# Ranking minibinder variants against an RsiV family protein

Target, an RsiV family protein from Clostridiaceae: MKNMKEKYEDIRIPNRLDQVVNETIRNFEREKKLNKNMMIMKRLGIGTTAAAMALTLGINTNQVFAENLESIPVVGGIVKVINFQNYTVNDGNKNADINVPNVQGLKNNDLQLSMNNQFIEDGKALYNKIIDSNGKISINSNFKIITDNDKYLTIKVETSEVEASGYNTVKYYTIDKEKQCVLTLEGLFEGTNYVDVISSNIKEQMREQMKNDKNKLYFIDDENIDNSDFEKIDKNQNFYINNNGEIVISFDEYEVAPGYMGVVEFTIPNSVINSIK

Starting binder: SSIYDVILDIIQSNAEEFERLYREALKMEPEERRRELIAVEARVIANMGLLEILDNIMRHEEDEELRRRAFKRIWILHNRLRRLKEEIKAALA

Predicted structure:
């Protein structure tokens, strides 16, 4: 059970409100499958964000309730991620469960709006992919916090798309709480030398893993000269910072390894990169 | 050559055909282009699914050299088809 639901119950809100919200959400999902995209756009287009969010989750209801009593200032030390919106489709050939995150509590309101708009646009893009498909398709998108400490907050957005083929991707959004910005890999370093340094370290880890475990396979160092082999990361490769303050580089399924390896991650020792930050 | 090589040769030939059909579709009138792109996309997705099935099967192949070679070919073809799928979706947007 989420902490925010427990806090909601402690605030002495009438029990019937909880029941009505849950029934409304359930009925909305059942009755509006085919028109869900249009309903969401109408609500966003009306510009009544509090009213539009009240139908999704009790967390959004708590935000509206708090604002109606008095304005509660945003506290910059407490950043949280809520489920802003859910797209659900189930019409025989098409299935979707797409959860759109919303970041709250950032001191930088422009950053918060920009991030949340991007999450909304990404959710719409996934929903439109479902609607525009002419075949059988299933899309699931979920999020969770994987790093939350004094310096960093990382949101993991994981998307699974299944047609006749399956494909899994992960996107990390790491917020620097002090600078109030979303980190990019490039932004952590001076110059471009980090690409070669990190890439060389990753390939060393890959070689060691393959030496020690015959079930691990990475496509590097191919003697048969194939330009498809992994050589170096992108300048803004998908990454996060773990709770030990280390950079973790992420590769999607089929990016550097066979499909059975799934999404693969490499923790970069601070000793490798501290001199070039 | 192994049965896996025969299957992969077929999928490779299909990938080349889908790329050609994609290029031809881009020259069509908008209504016909959309229909052709949707048809090509469905075939691309189906062949990606076959590669994923083969990827899972090859984990059980005891011949290490055959297994590693097959995984490399699957990986190349899957990425080739995924890039084409992305291009088709962009053209349909």
């Amino acid at each position: 059970m989420k902490n925010m639901k427990e806090k909601y119950e402690d605030i002495r809100i009438p029990n019937r409100l909880d029941q009505v919200v849950n029934e409304t959400i359930r009925n909305f999902e059942r009755e509006k499958k085919l028109n869900k995209n249009m309903m969401i756009m109408k609500r966003l287009g009306i510009g009544t964000t509090a009213a539009a969010m009240a139908l999704t989750l009790g967390i959004n209801t708590n935000q509206v309730f708090a604002e109606n009593l008095e304005s509660i200032p945003v506290v910059g030390g407490i950043v949280k991620v809520i489920n802003f919106q859910n797209y659900t489709v189930n019409d025989g050939n098409k299935n979707a469960d797409i959860n759109v995150p919303n970041v709250q509590g950032l001191k930088n309101n422009d950053l918060q709006l920009s991030m949340n708009n991007q999450f909304i646009e990404d959710g719409k893009a996934l929903y439109n992919k479902i609607i525009d498909s002419n075949g059988k398709i299933s899309i699931n998108s979920n999020f969770k916090i994987i790093t939350d400490n004094d310096k960093y907050l990382t949101i993991k957005v994981e998307t699974s798309e299944v047609e006749a083929s399956g494909y899994n991707t992960v996107k990390y959004y790491t917020i620097d709480k002090e600078k109030q910005c979303v980190l990019t890999l490039e932004g952590l370093f001076e110059g471009t030398n980090y690409v070669d340094v990190i890439s060389s370290n990753i390939k060393e880890q890959m070689r060691e893993q393959m030496k020690n475990d015959k079930n691990k396979l990475y496509f590097i160092d191919d003697e048969n000269i194939d330009n498809s082999d992994f050589e170096k990361i992108d300048k803004n490769q998908n990454f996060y910072i773990n709770n030990n303050g280390e950079i973790v580089i992420s590769f999607d399924e089929y990016e550097v390894a066979p499909g059975y390896m799934g999404v693969v991650e490499f923790t970069i020792p601070n000793s490798v990169i501290n001199s070039i930050k | 050559s192994s049965i896996y090589d025969v299957i992969l040769d077929i999928i490779q030939s299909n990938a080349e055909e889908f790329e050609r059909l994609y290029r031809e579709a881009l020259k069509m009138e908008p209504e016909e282009r959309r229909r052709e792109l949707i048809a090509v996309e469905a075939r691309v997705i189906a062949n990606m699914g076959l590669l994923e099935i083969l990827d899972n099967i090859m984990r059980h192949e005891e011949d290490e050299e055959l297994r590693r070679r097959a995984f490399k070919r699957i990986w190349i073809l899957h990425n080739r088809l995924r890039r084409l799928k992305e291009e088709i979706k962009a053209a349909l947007a």

All structures and binding effects described here are computed, not measured.

## Design 1

What is the binding outcome of K72→E + H78→F in the starting binder?

Prediction: Impaired binding. In the parent sequence, K72 on helix 3 forms salt bridges with target D222 and D229, while binder H78 rests against target Y254. The variant cannot be placed reliably on the target. Glutamate is plausibly repelled by the aspartates, though either mutation could be responsible. Neither is kept.

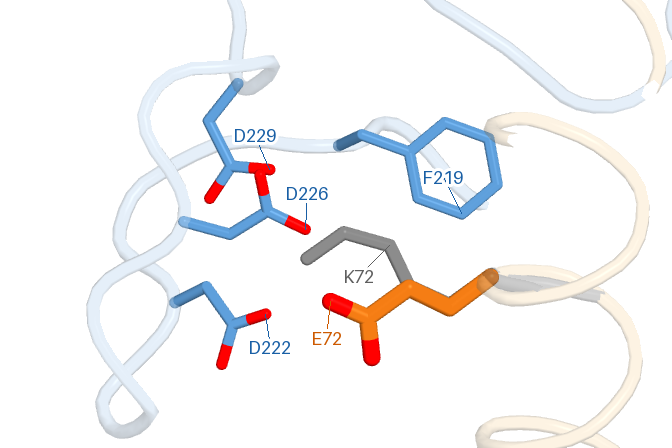
K72→E laid onto the parent's pose near target F219, D222 and D229, with the old side chain gray, the new one orange and target residues blue. These views use one predicted model apiece and draw its polar contacts as dashes; some don't hold up in repeat predictions, and the text doesn't count them.

## Design 2

Might the W75→V + K89→W variant be expected to bind the target more poorly?

Prediction: Yes, poorer binding is expected. Binder W75 lies against target F219, S228, D229, Y254 and E255 and hydrogen-bonds to the Y254 backbone; binder K89 touches target K129. No dependable pose emerges for the variant. Valine lacks the indole's breadth and its NH donor, a likely cost, although K89→W may contribute. Both are dropped.

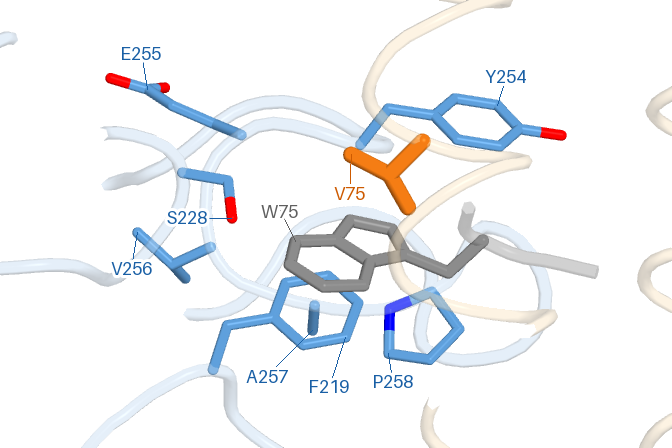
W75→V among target F219, S228, Y254 and E255.

## Design 3

How does K72→Y + I76→W affect the binder's affinity for the target?

Prediction: Affinity decreases. Tyrosine cannot reproduce the salt bridges of binder K72, and tryptophan adds bulk where binder I76 only grazes target D226. Lost charge pairing or crowding could be the cause, but the variant's placement is too uncertain to tell. The parent sequence stands.

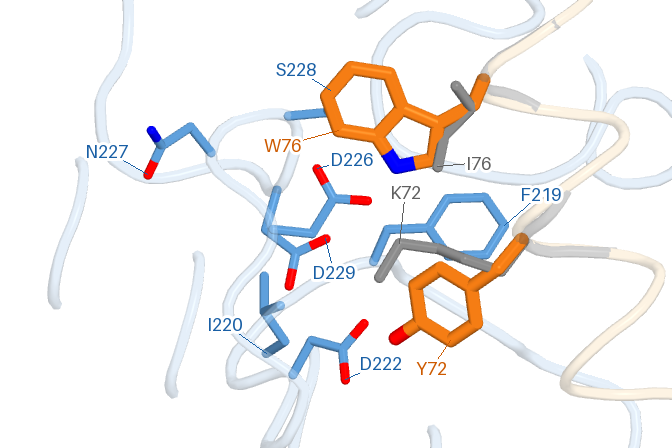
K72→Y + I76→W laid onto the parent's pose near target F219, D222, D226 and D229.

## Design 4

What happens to binding with E52→R + K72→T?

Prediction: Impaired binding. Binder E52, on helix 2, contacts target S165 and Y254 and hydrogen-bonds to the target's G166 backbone. The new contacts cannot be modelled with confidence, and the pair is discarded. Designs 1, 3 and 4 all remove binder K72, which suggests that this lysine matters, though none changes it alone.

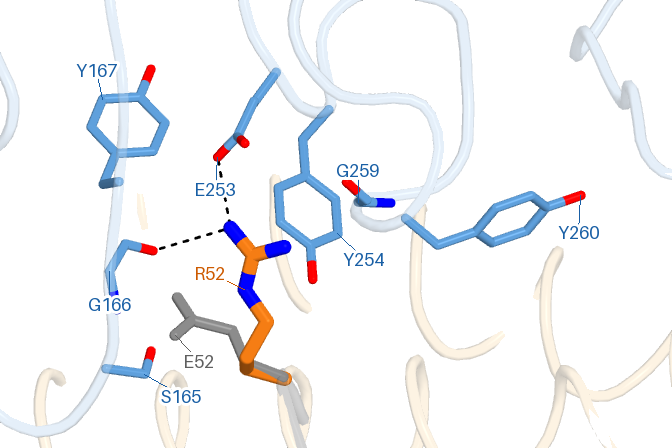
E52→R near target S165, G166 and Y254.

## Design 5

Should E52→N + R68→K be expected to weaken binding?

Prediction: No; the variant should bind better. Binder N52 keeps the glutamate's contacts and adds hydrogen bonds to target S165 and Y254. Binder position 68 makes no consistent contact before or after. A neutral side chain may suit position 52 better than an acid, but the mutations are not tested separately. Both enter the parent sequence.

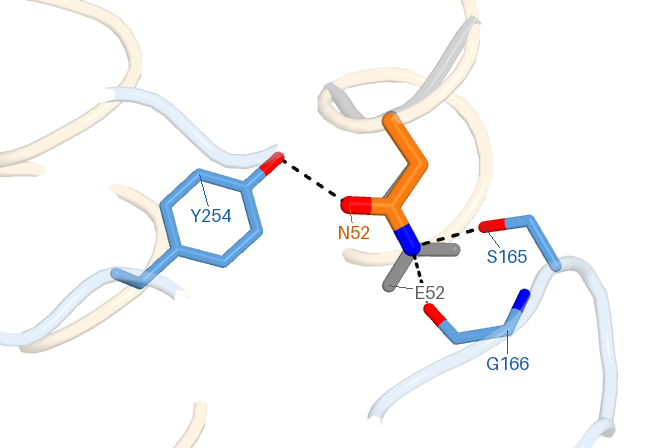
E52→N beside target S165, G166 and Y254, with the old binder laid onto the new pose.

## Design 6

What effect does W75→S + H78→F have on affinity?

Prediction: Affinity decreases. Binder S75 still reaches target F219 and the Y254 backbone but gives up S228, D229 and E255. Binder F78 keeps target Y254 and loses Y167, and as the binder shifts, its R82 loses a hydrogen bond to that same Y167. Serine probably leaves too much of the tryptophan's site unfilled. Neither mutation is retained.

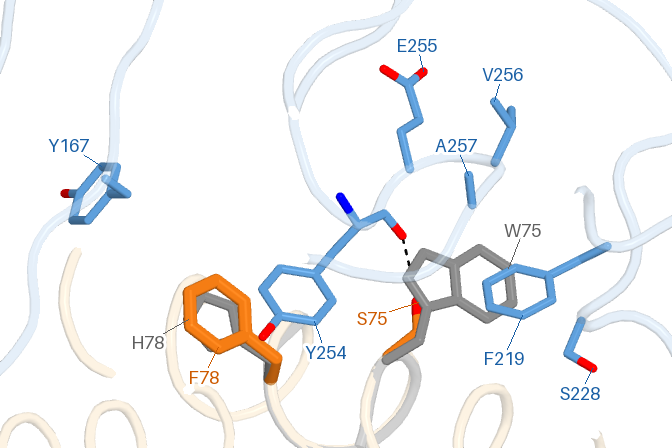
W75→S + H78→F near target Y167, F219, Y254 and E255.

## Design 7

How does binding fare with I45→Y + K89→D?

Prediction: Essentially unchanged binding. Like the isoleucine, binder Y45 touches target E163, and it adds contact with Y167 and a hydrogen bond to E161. Binder D89 turns a like-charge encounter with target K129 into a salt bridge. However, the pose moves, parting binder I38, R82 and K85 from target N134, Y167 and E163, respectively. Gains and losses may cancel, and the parent sequence stays.

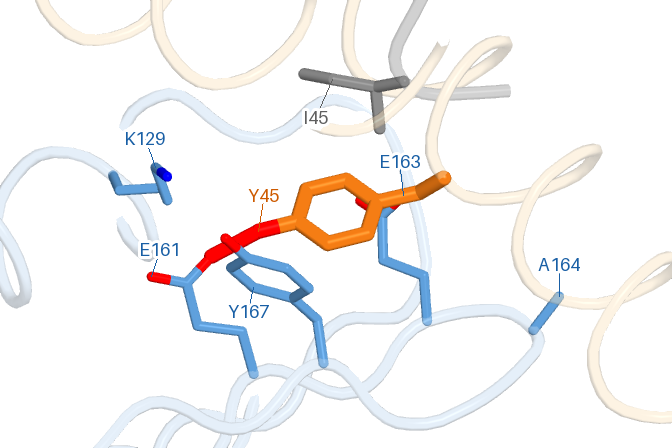
I45→Y near target E161, E163 and Y167.

## Design 8

Might the I38→T + K85→Q variant bind more poorly?

Prediction: No; binding should be similar. Binder I38 rests on target N134, which threonine scarcely reaches. Binder K85 forms a salt bridge with target E163, which glutamine only brushes. These contacts therefore seem dispensable. The mutations are not carried forward.

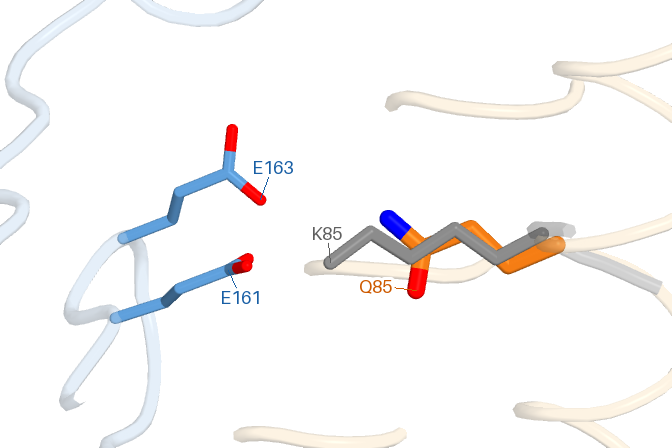
K85→Q beside target E161 and E163.

## Design 9

How does G49→D + N52→W affect affinity?

Prediction: No discernible effect on affinity. Binder D49 meets target A164 more fully than glycine does. Binder W52 still touches target S165 but forfeits the asparagine's hydrogen bonds. In the altered pose, binder D55 loses its bonds to the backbone of target G259 and Y260, and binder E41 nears the like-charged target E163. The contacts do not explain why these losses are tolerated. The parent sequence is unchanged.

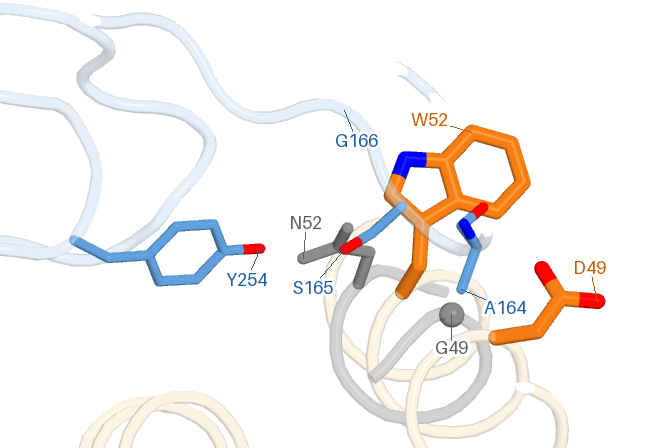
G49→D + N52→W near target A164, S165, G166 and Y254.

## Design 10

What is the binding outcome of L50→I?

Prediction: Improved binding. Neither side chain at this helix 2 position contacts the target consistently. The binder repositions, and its E86 gains a salt bridge with target K129. Against that, binder E41 and E86 approach target E163 and E161, respectively, and binder N52 loses its hydrogen bonds to target S165 and Y254. The β-branched isoleucine may act indirectly through helix packing, but the contacts offer no clear explanation. L50→I joins the parent sequence.

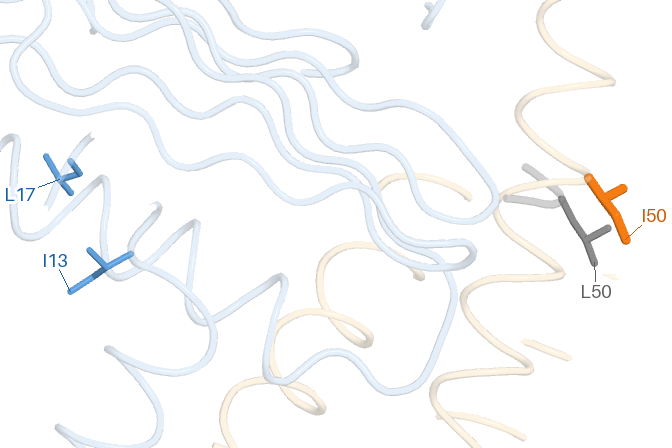
L50→I with target I13 and L17.

## Design 11

Would poorer binding be expected from F71→W + W75→L?

Prediction: Yes, poorer binding is expected. Binder W71 covers the same hydrophobic patch as phenylalanine: target L217, F219, P258 and Y260. Binder L75 touches target F219, Y254 and A257 but loses S228, D229, E255 and the Y254 backbone bond. Hydrogen bonds gained by binder N52 in the shifted pose apparently do not compensate. The contacts point toward position 75, although extra bulk at 71 could also hurt. Both mutations are set aside.

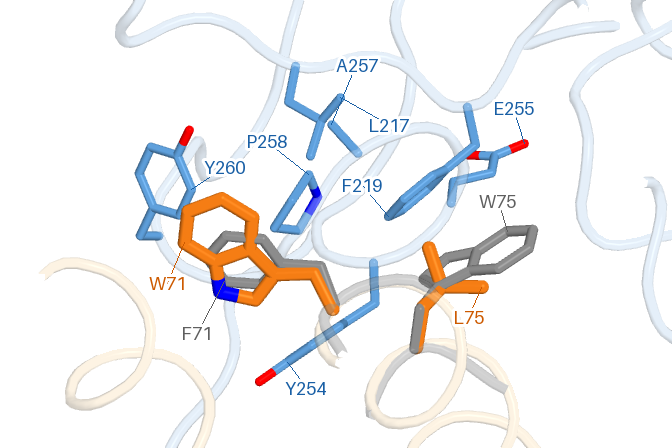
F71→W + W75→L near target L217, F219, Y254 and Y260, with the old binder laid onto the new pose.

## Design 12

What does F71→L + N79→P do to affinity?

Prediction: Affinity increases greatly. Binder L71 keeps target L217, P258 and Y260 while releasing F219, and binder P79 lacks the asparagine's bond to the target's Y254 backbone. The binder settles differently: its D55 lies against target Y260, its R67 hydrogen-bonds to the target's K214 backbone, and its W75 reaches target V256. A smaller residue at 71, a proline-induced bend in helix 3, or both may allow a closer fit. The pair enters the parent sequence.

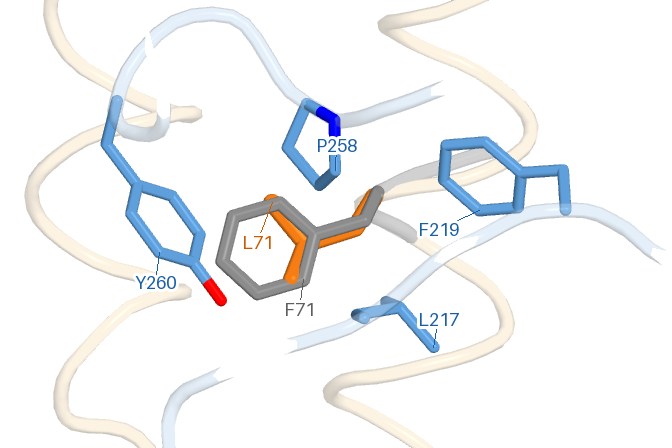
F71→L among target L217, F219, P258 and Y260, with the old binder laid onto the new pose.

## Design 13

How does binding respond to I57→M + I74→V?

Prediction: Essentially unchanged binding. Although the pose shifts, binder position 57 still has no lasting target contact, and position 74 still only skims target Y254. Conservative hydrophobic swaps appear tolerated here. Neither is adopted.

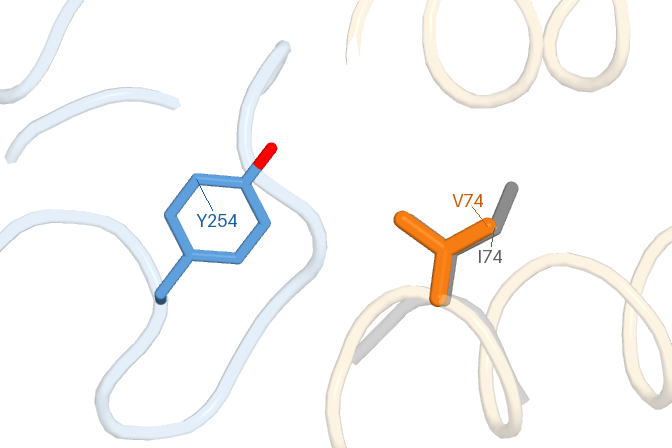
I74→V beside target Y254.

## Design 14

Might the D55→E variant be expected to bind more poorly?

Prediction: Yes, far poorer binding is expected. Binder D55 hydrogen-bonds to the backbone of target G259 and Y260. Glutamate touches both but keeps only the G259 bond, and binder L71 slips off target P258. Because the charge is the same, the extra methylene is the likely problem. Design 9 loses these bonds without an evident penalty, so the cost may lie in displacing the surrounding interface. D55 stays.

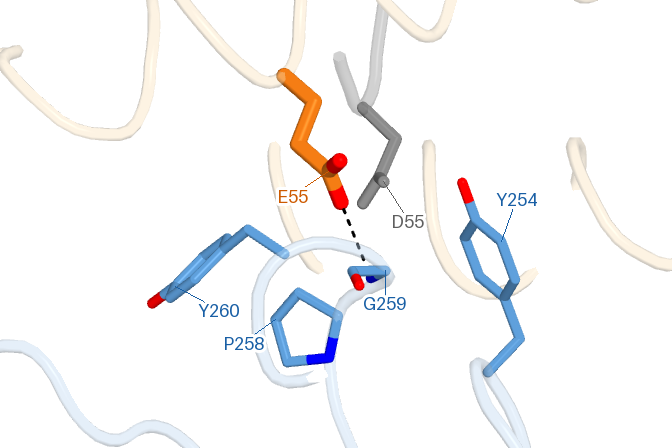
D55→E near target Y254, P258, G259 and Y260.

## Design 15

What is the effect of L71→I + W75→M on affinity?

Prediction: Affinity decreases. Binder I71 trades target Y260 for F219. Binder M75 lies against target F219, V256, A257 and P258 but leaves S228, D229, Y254 and E255. The pose changes, bringing binder D55 against target Y254 and pairing binder K85 with target E161. Methionine probably cannot replace the flat, hydrogen-bonding indole, though I71 may share responsibility. Neither mutation is kept.

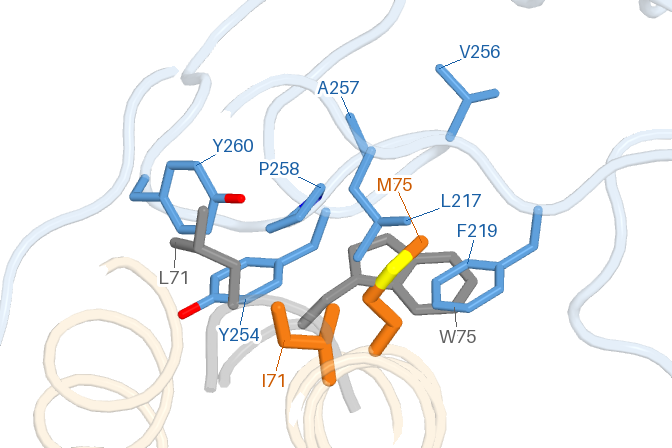
L71→I + W75→M near target L217, F219, Y254, P258 and Y260.

## What this target wants from a binder

Design 12 ranks highest and is predicted to bind far better than the start, with a confidently modelled interface. It carries L50→I + E52→N + R68→K + F71→L + N79→P.

Final binder: SSIYDVILDIIQSNAEEFERLYREALKMEPEERRRELIAVEARVIANMGILNILDNIMRHEEDEELRKRALKRIWILHPRLRRLKEEIKAALA

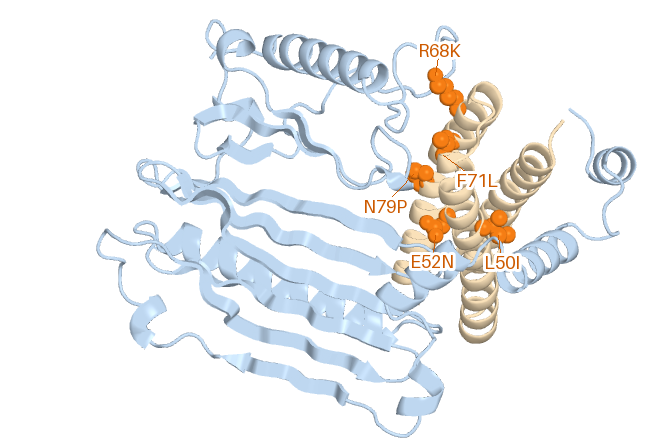
The final complex, with the target pale blue, the binder pale orange and side chains that differ from the start as orange spheres.

The predictions favor a short acid at binder position 55, facing the backbone of target G259 and Y260. They also favor tryptophan at binder 75, against target F219 and Y254, and lysine at binder 72, beside target D222 and D229, although the evidence for these two comes from paired mutations.

Around this core, the preferred binder has leucine at 71 on the hydrophobic patch together with proline at 79, asparagine at 52 together with lysine at 68, and isoleucine at 50. Binder positions 38, 45, 57, 74, 85 and 89 appear more forgiving. The changes to avoid, by these predictions, are lengthening D55, replacing W75 with a smaller side chain and removing the positive charge of K72.